# Mutating a minibinder against a Vibrio acyl-homoserine-lactone synthase

The binder covers a patch of helices and loops on Vibrio acyl-homoserine-lactone synthase, where charged and polar side chains lie beside a methionine, a leucine and aromatic rings. All structures and binding outcomes here are computed, not measured.

Target sequence: MTALLSHYQTSCSSTQAANMATANRRELFRFRTSVFSARLKWDVKVDNTGQEMDEYDQLNPIYVNSKDAQDNINGCLRLLPCSGFYMLRDTFPQLLQGEAAPTTDKVWEISRFGVDTSDRNHNSQGISKVTFDLLLQAGELAVKGGASQFVFVTTASIERYLRKMNVKTARFGLGKSVDLGGSRSVALKIELNEEYFANLRKQLEL

Starting binder, 72 residues: SFEHEGQLKVYRKAAKRYMGSEADRVMELIKRFLERNLRAGDDDRWQRAFREASKARSREELAAVLKKYGVL

Folding the sequences together gives this model.
Amino acid sequence: MTALLSHYQTSCSSTQAANMATANRRELFRFRTSVFSARLKWDVKVDNTGQEMDEYDQLNPIYVNSKDAQDNINGCLRLLPCSGFYMLRDTFPQLLQGEAAPTTDKVWEISRFGVDTSDRNHNSQGISKVTFDLLLQAGELAVKGGASQFVFVTTASIERYLRKMNVKTARFGLGKSVDLGGSRSVALKIELNEEYFANLRKQLEL
Amino acid sequence: SFEHEGQLKVYRKAAKRYMGSEADRVMELIKRFLERNLRAGDDDRWQRAFREASKARSREELAAVLKKYGVL
């Protein structure tokens, strides 16, 4: 197990957008294009230099990135406090399913979660390690920042994947998924409690 | 630019949430403010105003930022 995990060397880090070097921001936004536009075919905006960005990138979010042994980004997510503008409340409110949106910085939103799934660079164990690294780093950062819960706009497929990985989730309101551009979309609540962290550390053998 | 377009979208969300029936008028004033700062080469002033405005959590807070920068 330990020897097998050494083949999936990753380093996970976080930075606030305002502190991010231009070259690193460009690399991240091009990685997002490869995941969300090229592979997943999401209806996202890509500029003339191949960078995928939206208006939420202008709100000084925290970016959590995973990099492989060659220092290439292989996973990402974005964090915004729910005290301001965020995707669930301000772009996809139908996913609230009749429940009020959180308006507190004790809740943070995960958006733009993506992992490189190319066969040449990753397999299911490597993808799982990147996912757990990202979620652990994001959770530790959010708790240090005063949050006790994530909200997460994602797909029903990712919801099932998280459940298999023993990450407890709950849907908003009536809990119905919504078809957004051909994808069954949901909004999830994730409690940042001892069980969340114990599970992730156990999965990462920490 | 793509950055400015994104920032205008944030302003539009804030104006819709806090300014009610005045939202369209306020957005026109914000667009003129962007144009003035582009002509003057003063992107720093635009960026400062945006950072302050994006933190506003009420009509009064947003209006105070816009008045501070001469938008209202």
């Amino acid at each position: 197990m330990t020897a097998l995990l050494s083949h999936y060397q990753t380093s996970c880090s976080s930075t606030q957008a305002a502190n991010m070097a231009t070259a690193n921001r460009r690399e991240l936004f091009r990685f997002r294009t490869s995941v969300f536009s090229a592979r997943l075919k999401w209806d996202v905006k890509v500029d003339n230099t191949g960078q995928e960005m939206d208006e939420y990138d202008q709100l000084n979010p925290i970016y959590v990135n995973s990099k492989d042994a060659q220092d290439n980004i292989n996973g990402c997510l974005r964090l915004l406090p729910c005290s301001g503008f965020y995707m669930l409340r301000d772009t996809f409110p139908q996913l609230l399913q009749g429940e009020a949106a959180p308006t507190t910085d004790k809740v943070w939103e995960i958006s733009r979660f993506g992992v490189d799934t190319s066969d040449r660079n990753h397999n299911s164990q490597g993808i799982s390690k990147v996912t757990f690294d990202l979620l652990l780093q994001a959770g530790e950062l959010a708790v240090k920042g005063g949050a006790s819960q994530f909200v997460f706009v994602t797909t029903a497929s990712i919801e099932r994947y998280l459940r298999k990985m023993n990450v407890k989730t709950a849907r908003f309101g009536l809990g119905k998924s919504v078809d957004l551009g051909g994808s069954r979309s949901v909004a999830l609540k994730i409690e940042l409690n001892e069980e969340y962290f114990a599970n992730l550390r156990k999965q990462l053998e920490l | 630019s793509f950055e400015h377009e994104g920032q205008l979208k944030v302003y539009r969300k804030a104006a819709k949430r806090y300014m009610g029936s005045e939202a369209d008028r306020v957005m026109e004033l914000i667009k003129r403010f962007l144009e003035r700062n582009l002509r003057a080469g003063d992107d720093d002033r635009w960026q400062r105003a945006f950072r302050e405005a994006s933190k506003a959590r009420s009509r009064e807070e947003l209006a105070a930022v816009l008045k501070k920068y001469g938008v209202l």

The binder initially engages mostly through helix 1, which runs from target Lys45 and Met53, past Glu55 and Leu59, to Phe85 and Asp90. Each variant adds mutations to the best binder so far, called the incumbent, and is compared with it.

## 1. Arg12 to Glu, Asp44 to Glu

The net prediction for Arg12 to Glu with Asp44 to Glu is improved binding. Neither position, in helices 1 and 3 respectively, contacts the target steadily before or after. Binder Arg17 gains a hydrogen bond to the target Gly84 backbone, but the contacts do not explain how. Both mutations are carried forward.

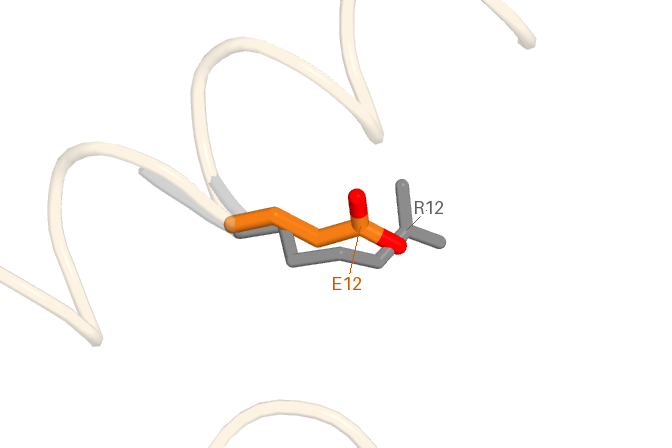
Arg12 to Glu is shown with the old side chain gray and the new one orange; target residues, blue in close-ups, are too distant to appear. In every panel, a dashed line is a polar contact in that particular model; the description keeps to bonds found in a majority of the models.

## 2. Glu5 to Leu, Tyr18 to Gln, Phe50 to Tyr

Glu5 to Leu, Tyr18 to Gln and Phe50 to Tyr together read as a large loss in predicted affinity. In the incumbent, Glu5 and Tyr18 of helix 1 graze target Lys45 and Phe85 respectively, while Phe50 of helix 3 rests against target Gln58. The variant cannot be placed reliably on the target, so the cause is unresolved. The incumbent stays.

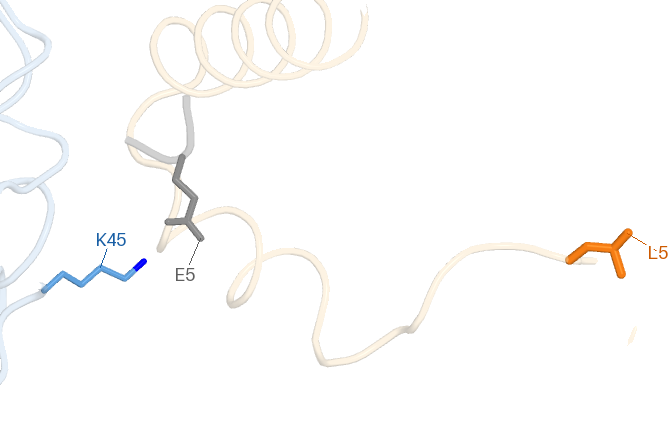
Glu5 to Leu is overlaid on the earlier pose beside target Lys45.

## 3. Lys13 to Ile, Arg57 to Gln

Carrying Lys13 to Ile and Arg57 to Gln, the modelled complex appears more stable than the incumbent's. In helix 1, Ile13 gives up lysine's salt bridge to target Glu55 but still lies against Tyr56, Phe85 and Asp90. Binder Tyr18 now also settles onto target Phe85. In the binder's loop, Gln57 loses arginine's hydrogen bond to the target Ser83 backbone. A branched hydrocarbon may suit the aromatic patch well enough to outweigh these polar losses. Both mutations are kept.

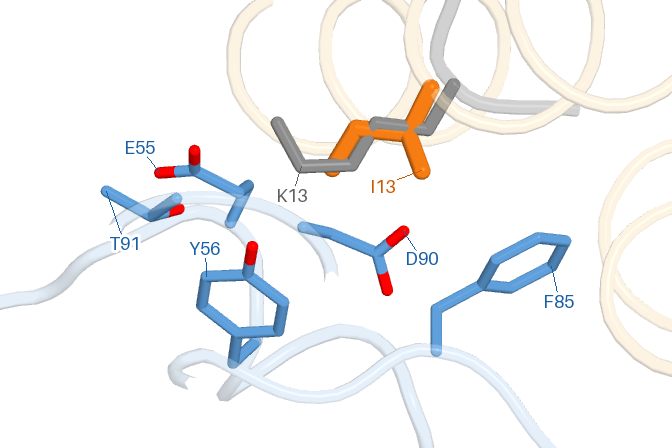
Lys13 to Ile is shown with target Glu55, Tyr56, Phe85 and Asp90.

## 4. Val10 to Lys, Ser54 to Glu

The binder with Val10 to Lys and Ser54 to Glu is expected to bind far less avidly than the incumbent. Val10, in helix 1, normally fits against target Glu55 and Leu59, and Ser54, in helix 3, skims target Leu59 and Phe85. No dependable pose emerges, possibly because charges are costly to bury beside these nonpolar groups. Neither mutation is kept.

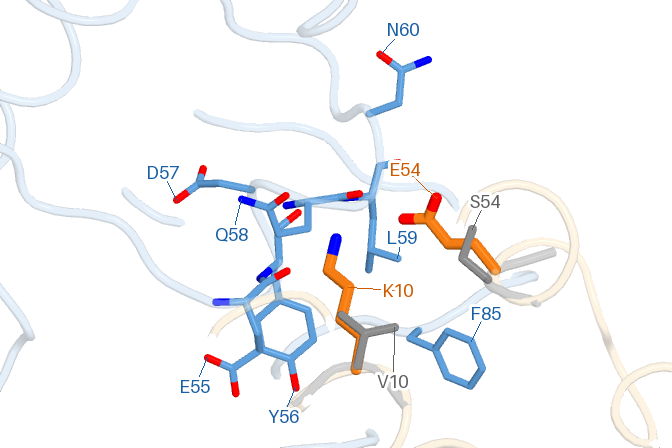
Val10 to Lys and Ser54 to Glu are overlaid on the earlier pose near target Glu55, Leu59 and Phe85.

## 5. Val10 to His, Ser54 to Tyr

Val10 to His with Ser54 to Tyr seems to hurt predicted binding severely. Rings replace the same two small side chains facing target Leu59, and again the binder's placement is uncertain. Together with variant 4, this suggests little room for larger, polar groups at one or both positions. The incumbent is unchanged.

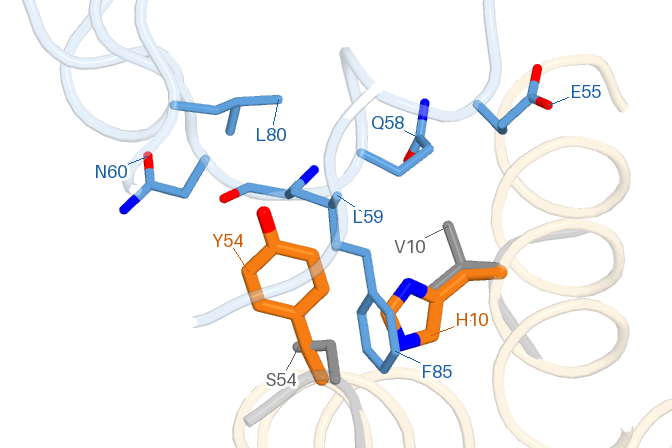
Val10 to His and Ser54 to Tyr are overlaid on the earlier pose near target Glu55, Leu59 and Phe85.

## 6. Gly6 to Asn, Val10 to Tyr

If the binder undergoes Gly6 to Asn and Val10 to Tyr, its complex is predicted to form much less readily. Asn6, in helix 1, meets target Asp54, Glu55 and Gln58 where glycine makes little contact. Tyr10 keeps target Leu59 but trades Glu55 for Phe85. Binder Ile13 shifts from target Tyr56 to Glu55, and binder Arg17 loses its bond to target Gly84. The bulky tyrosine may displace the helix, although its effect is not isolated. Both mutations are dropped.

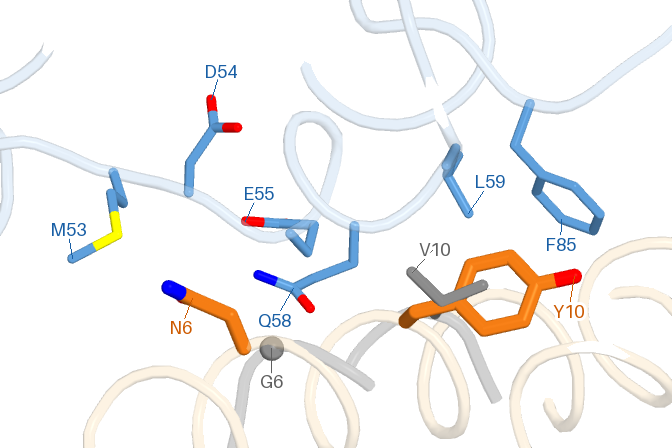
Val10 to Tyr and Gly6 to Asn are shown with target Asp54, Glu55, Gln58, Leu59 and Phe85.

## 7. Gln7 to Leu, Lys9 to Arg

For Gln7 to Leu with Lys9 to Arg, the computed result is much poorer binding. In the incumbent's helix 1, Gln7 hydrogen-bonds to target Gln58, and Lys9 lies against target Glu55, near the like charge of Lys45. Leucine cannot make that bond and arginine retains the charge, but without a trustworthy pose either explanation is tentative. The incumbent stands.

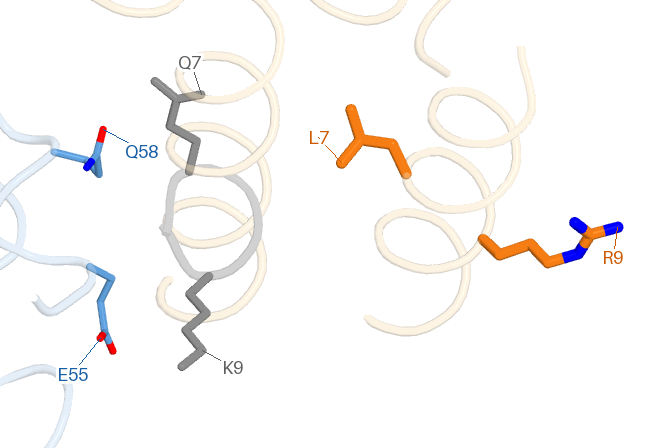
Lys9 to Arg and Gln7 to Leu are overlaid on the earlier pose with target Glu55 and Gln58.

## 8. Gly6 to Glu, Ala56 to Leu

The likely reading of Gly6 to Glu with Ala56 to Leu is a large loss in modelled affinity. Binder loop position 56 only brushes target Phe85 with either side chain. Glu6 contacts target Asp54, Glu55 and Gln58 and hydrogen-bonds to the Glu55 backbone, but also brings its negative charge close to that residue's own. Repulsion plausibly outweighs the added contact. Neither mutation is retained.

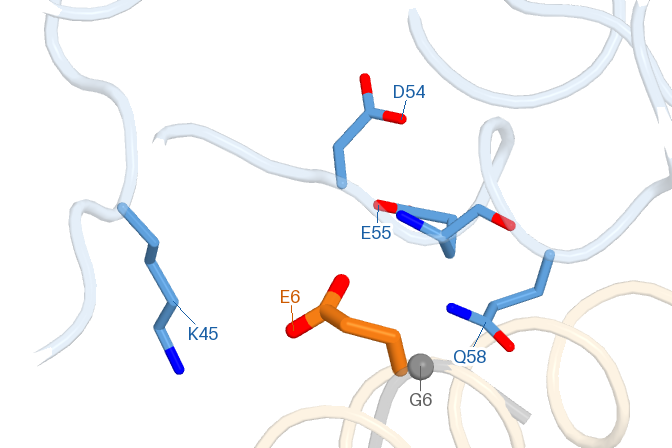
Gly6 to Glu is shown with target Lys45, Asp54, Glu55 and Gln58.

## 9. Phe2 to Arg, Arg17 to Phe

With Phe2 to Arg and Arg17 to Phe, the computed complex appears far less stable than the incumbent's. Phe2 normally seats the start of helix 1 on target Lys45, Val46, Asp47 and Met53. Arg17 holds the other end through a salt bridge to target Asp90 and a hydrogen bond to Gly84, neither available to a phenyl ring. The variant has no credible pose, perhaps because both ends lose their grip, and it is discarded.

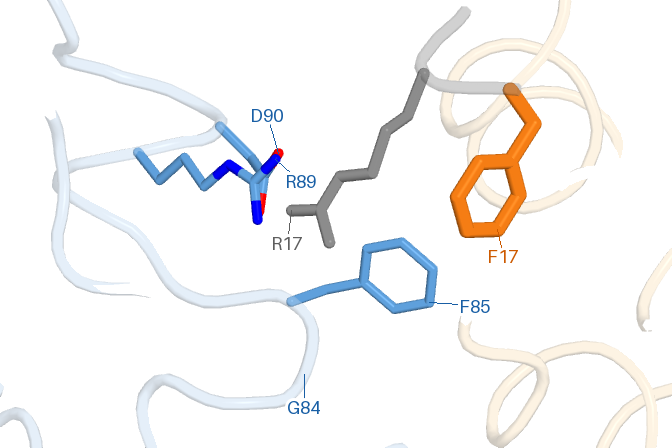
Arg17 to Phe is overlaid on the earlier pose with target Gly84, Phe85, Arg89 and Asp90.

## 10. Phe2 to Tyr, Phe50 to Val

By prediction, the binder with Phe2 to Tyr and Phe50 to Val should bind much less avidly. Tyr2 loses target Val46 but adds hydrogen bonds to the Lys45 and Met53 backbones. The shorter Val50 no longer reaches target Gln58, which binder Val10 now contacts. Lost support from helix 3 may outweigh the new bonds. The incumbent remains.

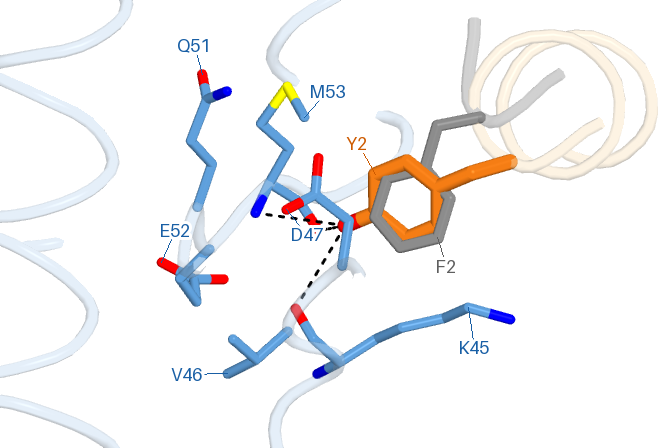
Phe2 to Tyr is shown with target Lys45, Val46, Asp47 and Met53.

## 11. Ile13 to Met, Tyr18 to Thr

Ile13 to Met with Tyr18 to Thr seems to do considerable harm to computed binding. Met13 keeps isoleucine's target partners, Tyr56, Phe85 and Asp90. Thr18, however, falls short of target Phe85, and binder Arg17 loses its bond to target Gly84. Removing the aromatic contact is a plausible cause, though methionine's flexibility could contribute. Neither mutation is kept.

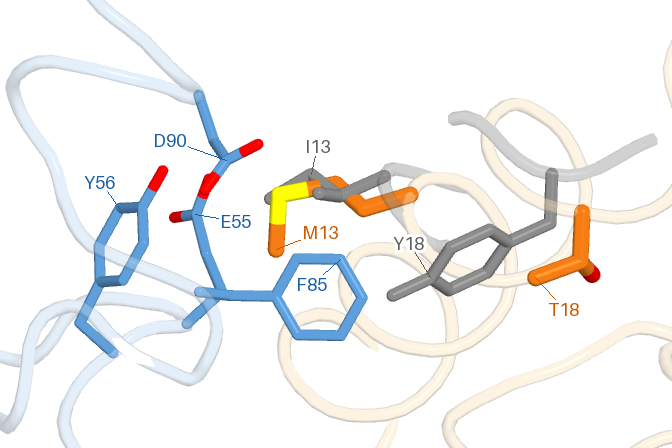
Ile13 to Met and Tyr18 to Thr are shown with target Glu55, Tyr56, Phe85 and Asp90.

## 12. Ile13 to Lys, Ala40 to Glu

If the binder takes Ile13 to Lys and Ala40 to Glu, its complex is expected to form less readily. Position 40, in helix 2, has no steady target contact either way. Lys13 recovers its salt bridge to target Glu55, but binder Tyr18 loses its packing against target Phe85, and binder Arg17 its bond to target Gly84. Like variant 3, this suggests that nonpolar packing here is worth more than the salt bridge. The incumbent stays.

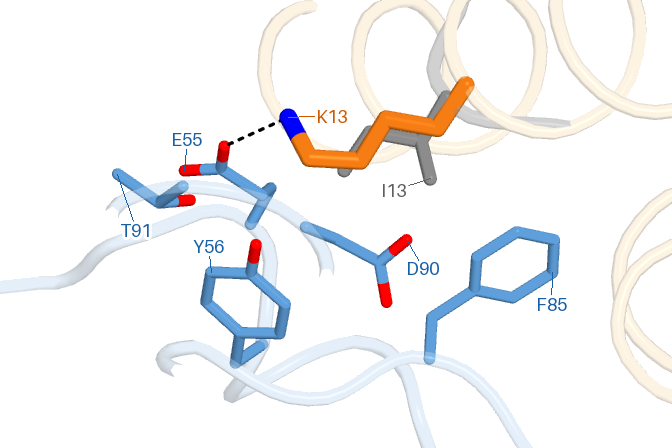
Ile13 to Lys is shown with target Glu55, Tyr56, Phe85 and Asp90.

## 13. Phe2 to Tyr, Gly6 to Leu, Gln57 to Arg

The overall prediction for Phe2 to Tyr, Gly6 to Leu and Gln57 to Arg is improved binding. Tyr2 gives up target Val46 but hydrogen-bonds to the Met53 backbone. Leu6 spreads over target Met53, Asp54, Glu55 and Gln58, filling space glycine leaves open without adding charge. Arg57 restores the bond to the target Ser83 backbone and also touches Gly84. Binder Lys9 is no longer close to the like charge of target Lys45. Any of these changes could contribute, and all three mutations are carried forward.

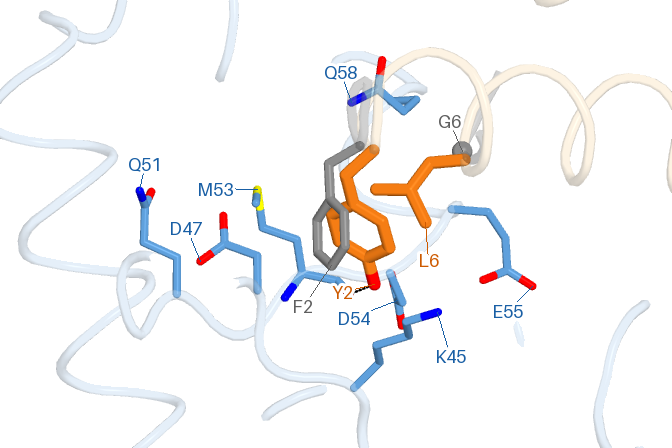
Phe2 to Tyr and Gly6 to Leu are shown with target Lys45, Asp47, Met53, Asp54, Glu55 and Gln58.

## 14. Ala14 to Met, Arg17 to Ala

Ala14 to Met with Arg17 to Ala reads as a loss in predicted affinity. Both helix 1 positions still touch target Phe85, but Ala17 forfeits the salt bridge to target Asp90, the bond to Gly84 and contact with Arg89. Binder Arg57 also slips off target Gly84. These interactions apparently matter more than relieving repulsion from target Arg89. The variant is set aside.

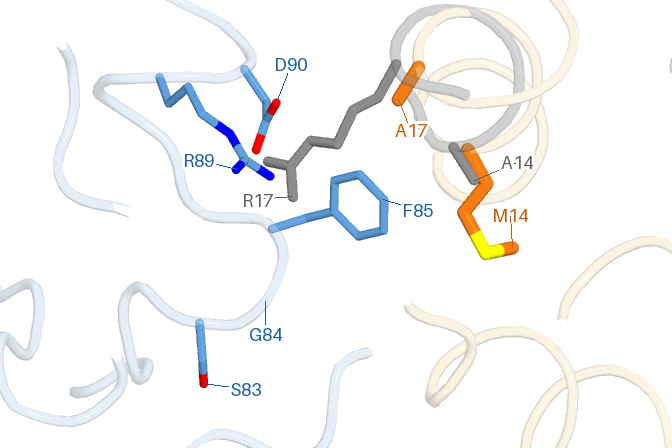
Arg17 to Ala and Ala14 to Met are shown with target Gly84, Phe85, Arg89 and Asp90.

## 15. Tyr2 to Phe, Leu6 to Ala

Carrying Tyr2 to Phe and Leu6 to Ala, the modelled complex appears less stable than the incumbent's. Phe2 lacks the hydroxyl to bond with target Met53 and loses contact with Asp47. Ala6 reaches target Glu55 and Gln58 but not Met53 or Asp54, and binder Lys9 again approaches target Lys45. This suggests that Tyr2, Leu6 or both contribute to the gain in variant 13, which remains the incumbent.

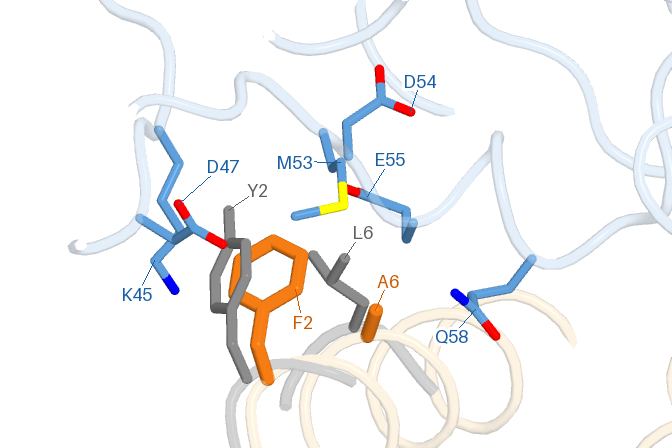
Tyr2 to Phe and Leu6 to Ala are shown with target Lys45, Asp47, Met53, Asp54, Glu55 and Gln58.

## 16. Ile13 to Trp, Ala14 to Tyr, Arg57 to Tyr

The binder with Ile13 to Trp, Ala14 to Tyr and Arg57 to Tyr is expected to bind less avidly than the incumbent. Trp13 exchanges target Asp90 for Glu55, Tyr14 reaches only alanine's existing partner, target Phe85, and Tyr57 loses the bond to target Ser83 and contact with Gly84. Binder Arg17 disengages from target Gly84 and Arg89, and binder Glu5 loses a salt bridge to target Lys45. The large rings may crowd the interface, and none is kept.

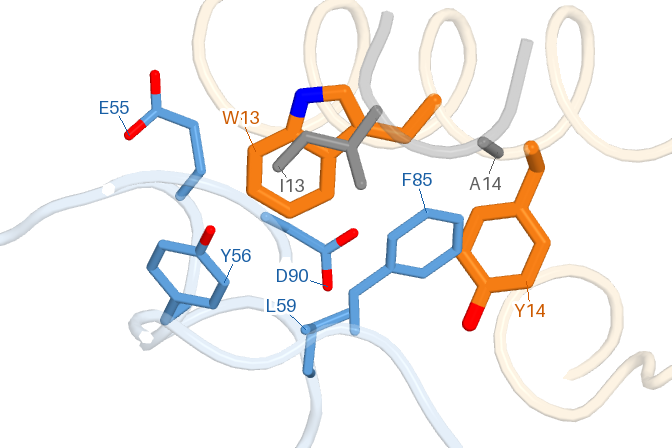
Ile13 to Trp and Ala14 to Tyr are shown with target Glu55, Tyr56, Leu59, Phe85 and Asp90.

## Final design

Variant 13 is the overall best, with a confidently modelled interface and far better predicted binding than the start. Its net mutations are Phe2 to Tyr, Gly6 to Leu, Arg12 to Glu, Lys13 to Ile and Asp44 to Glu.

Final sequence: SYEHELQLKVYEIAAKRYMGSEADRVMELIKRFLERNLRAGDDERWQRAFREASKARSREELAAVLKKYGVL

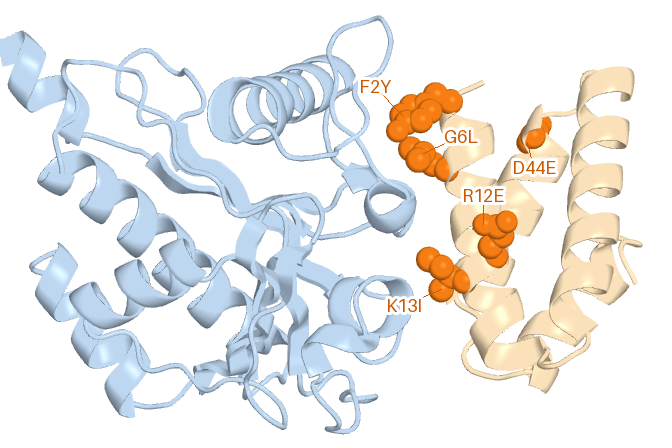
The final complex is shown with the target pale blue, the binder pale orange and side chains that differ from the start as orange spheres.

## What this target wants from a binder

The predictions favor an interface carried by helix 1, although mutations made together leave individual preferences inferred. At one end, they favor binder Tyr2 bonding to the target Met53 backbone and nonpolar Leu6 covering target Met53 through Glu55. In the middle, they favor polar Gln7 facing target Gln58, compact Val10 against target Leu59, and branched Ile13 on target Tyr56 and Phe85. At the other end, small Ala14 and aromatic Tyr18 meet target Phe85, while binder Arg17 links target Asp90 and Gly84. Support comes from binder Phe50's ring on target Gln58 and binder Arg57's hydrogen bond to target Ser83.

The predictions disfavor negative charge at binder position 6, bulky or charged residues at 10 and 54, large rings at 13 and 14, and shortened side chains at 17, 18 and 50. They also weigh against gaining a salt bridge or hydrogen bond at the expense of existing packing.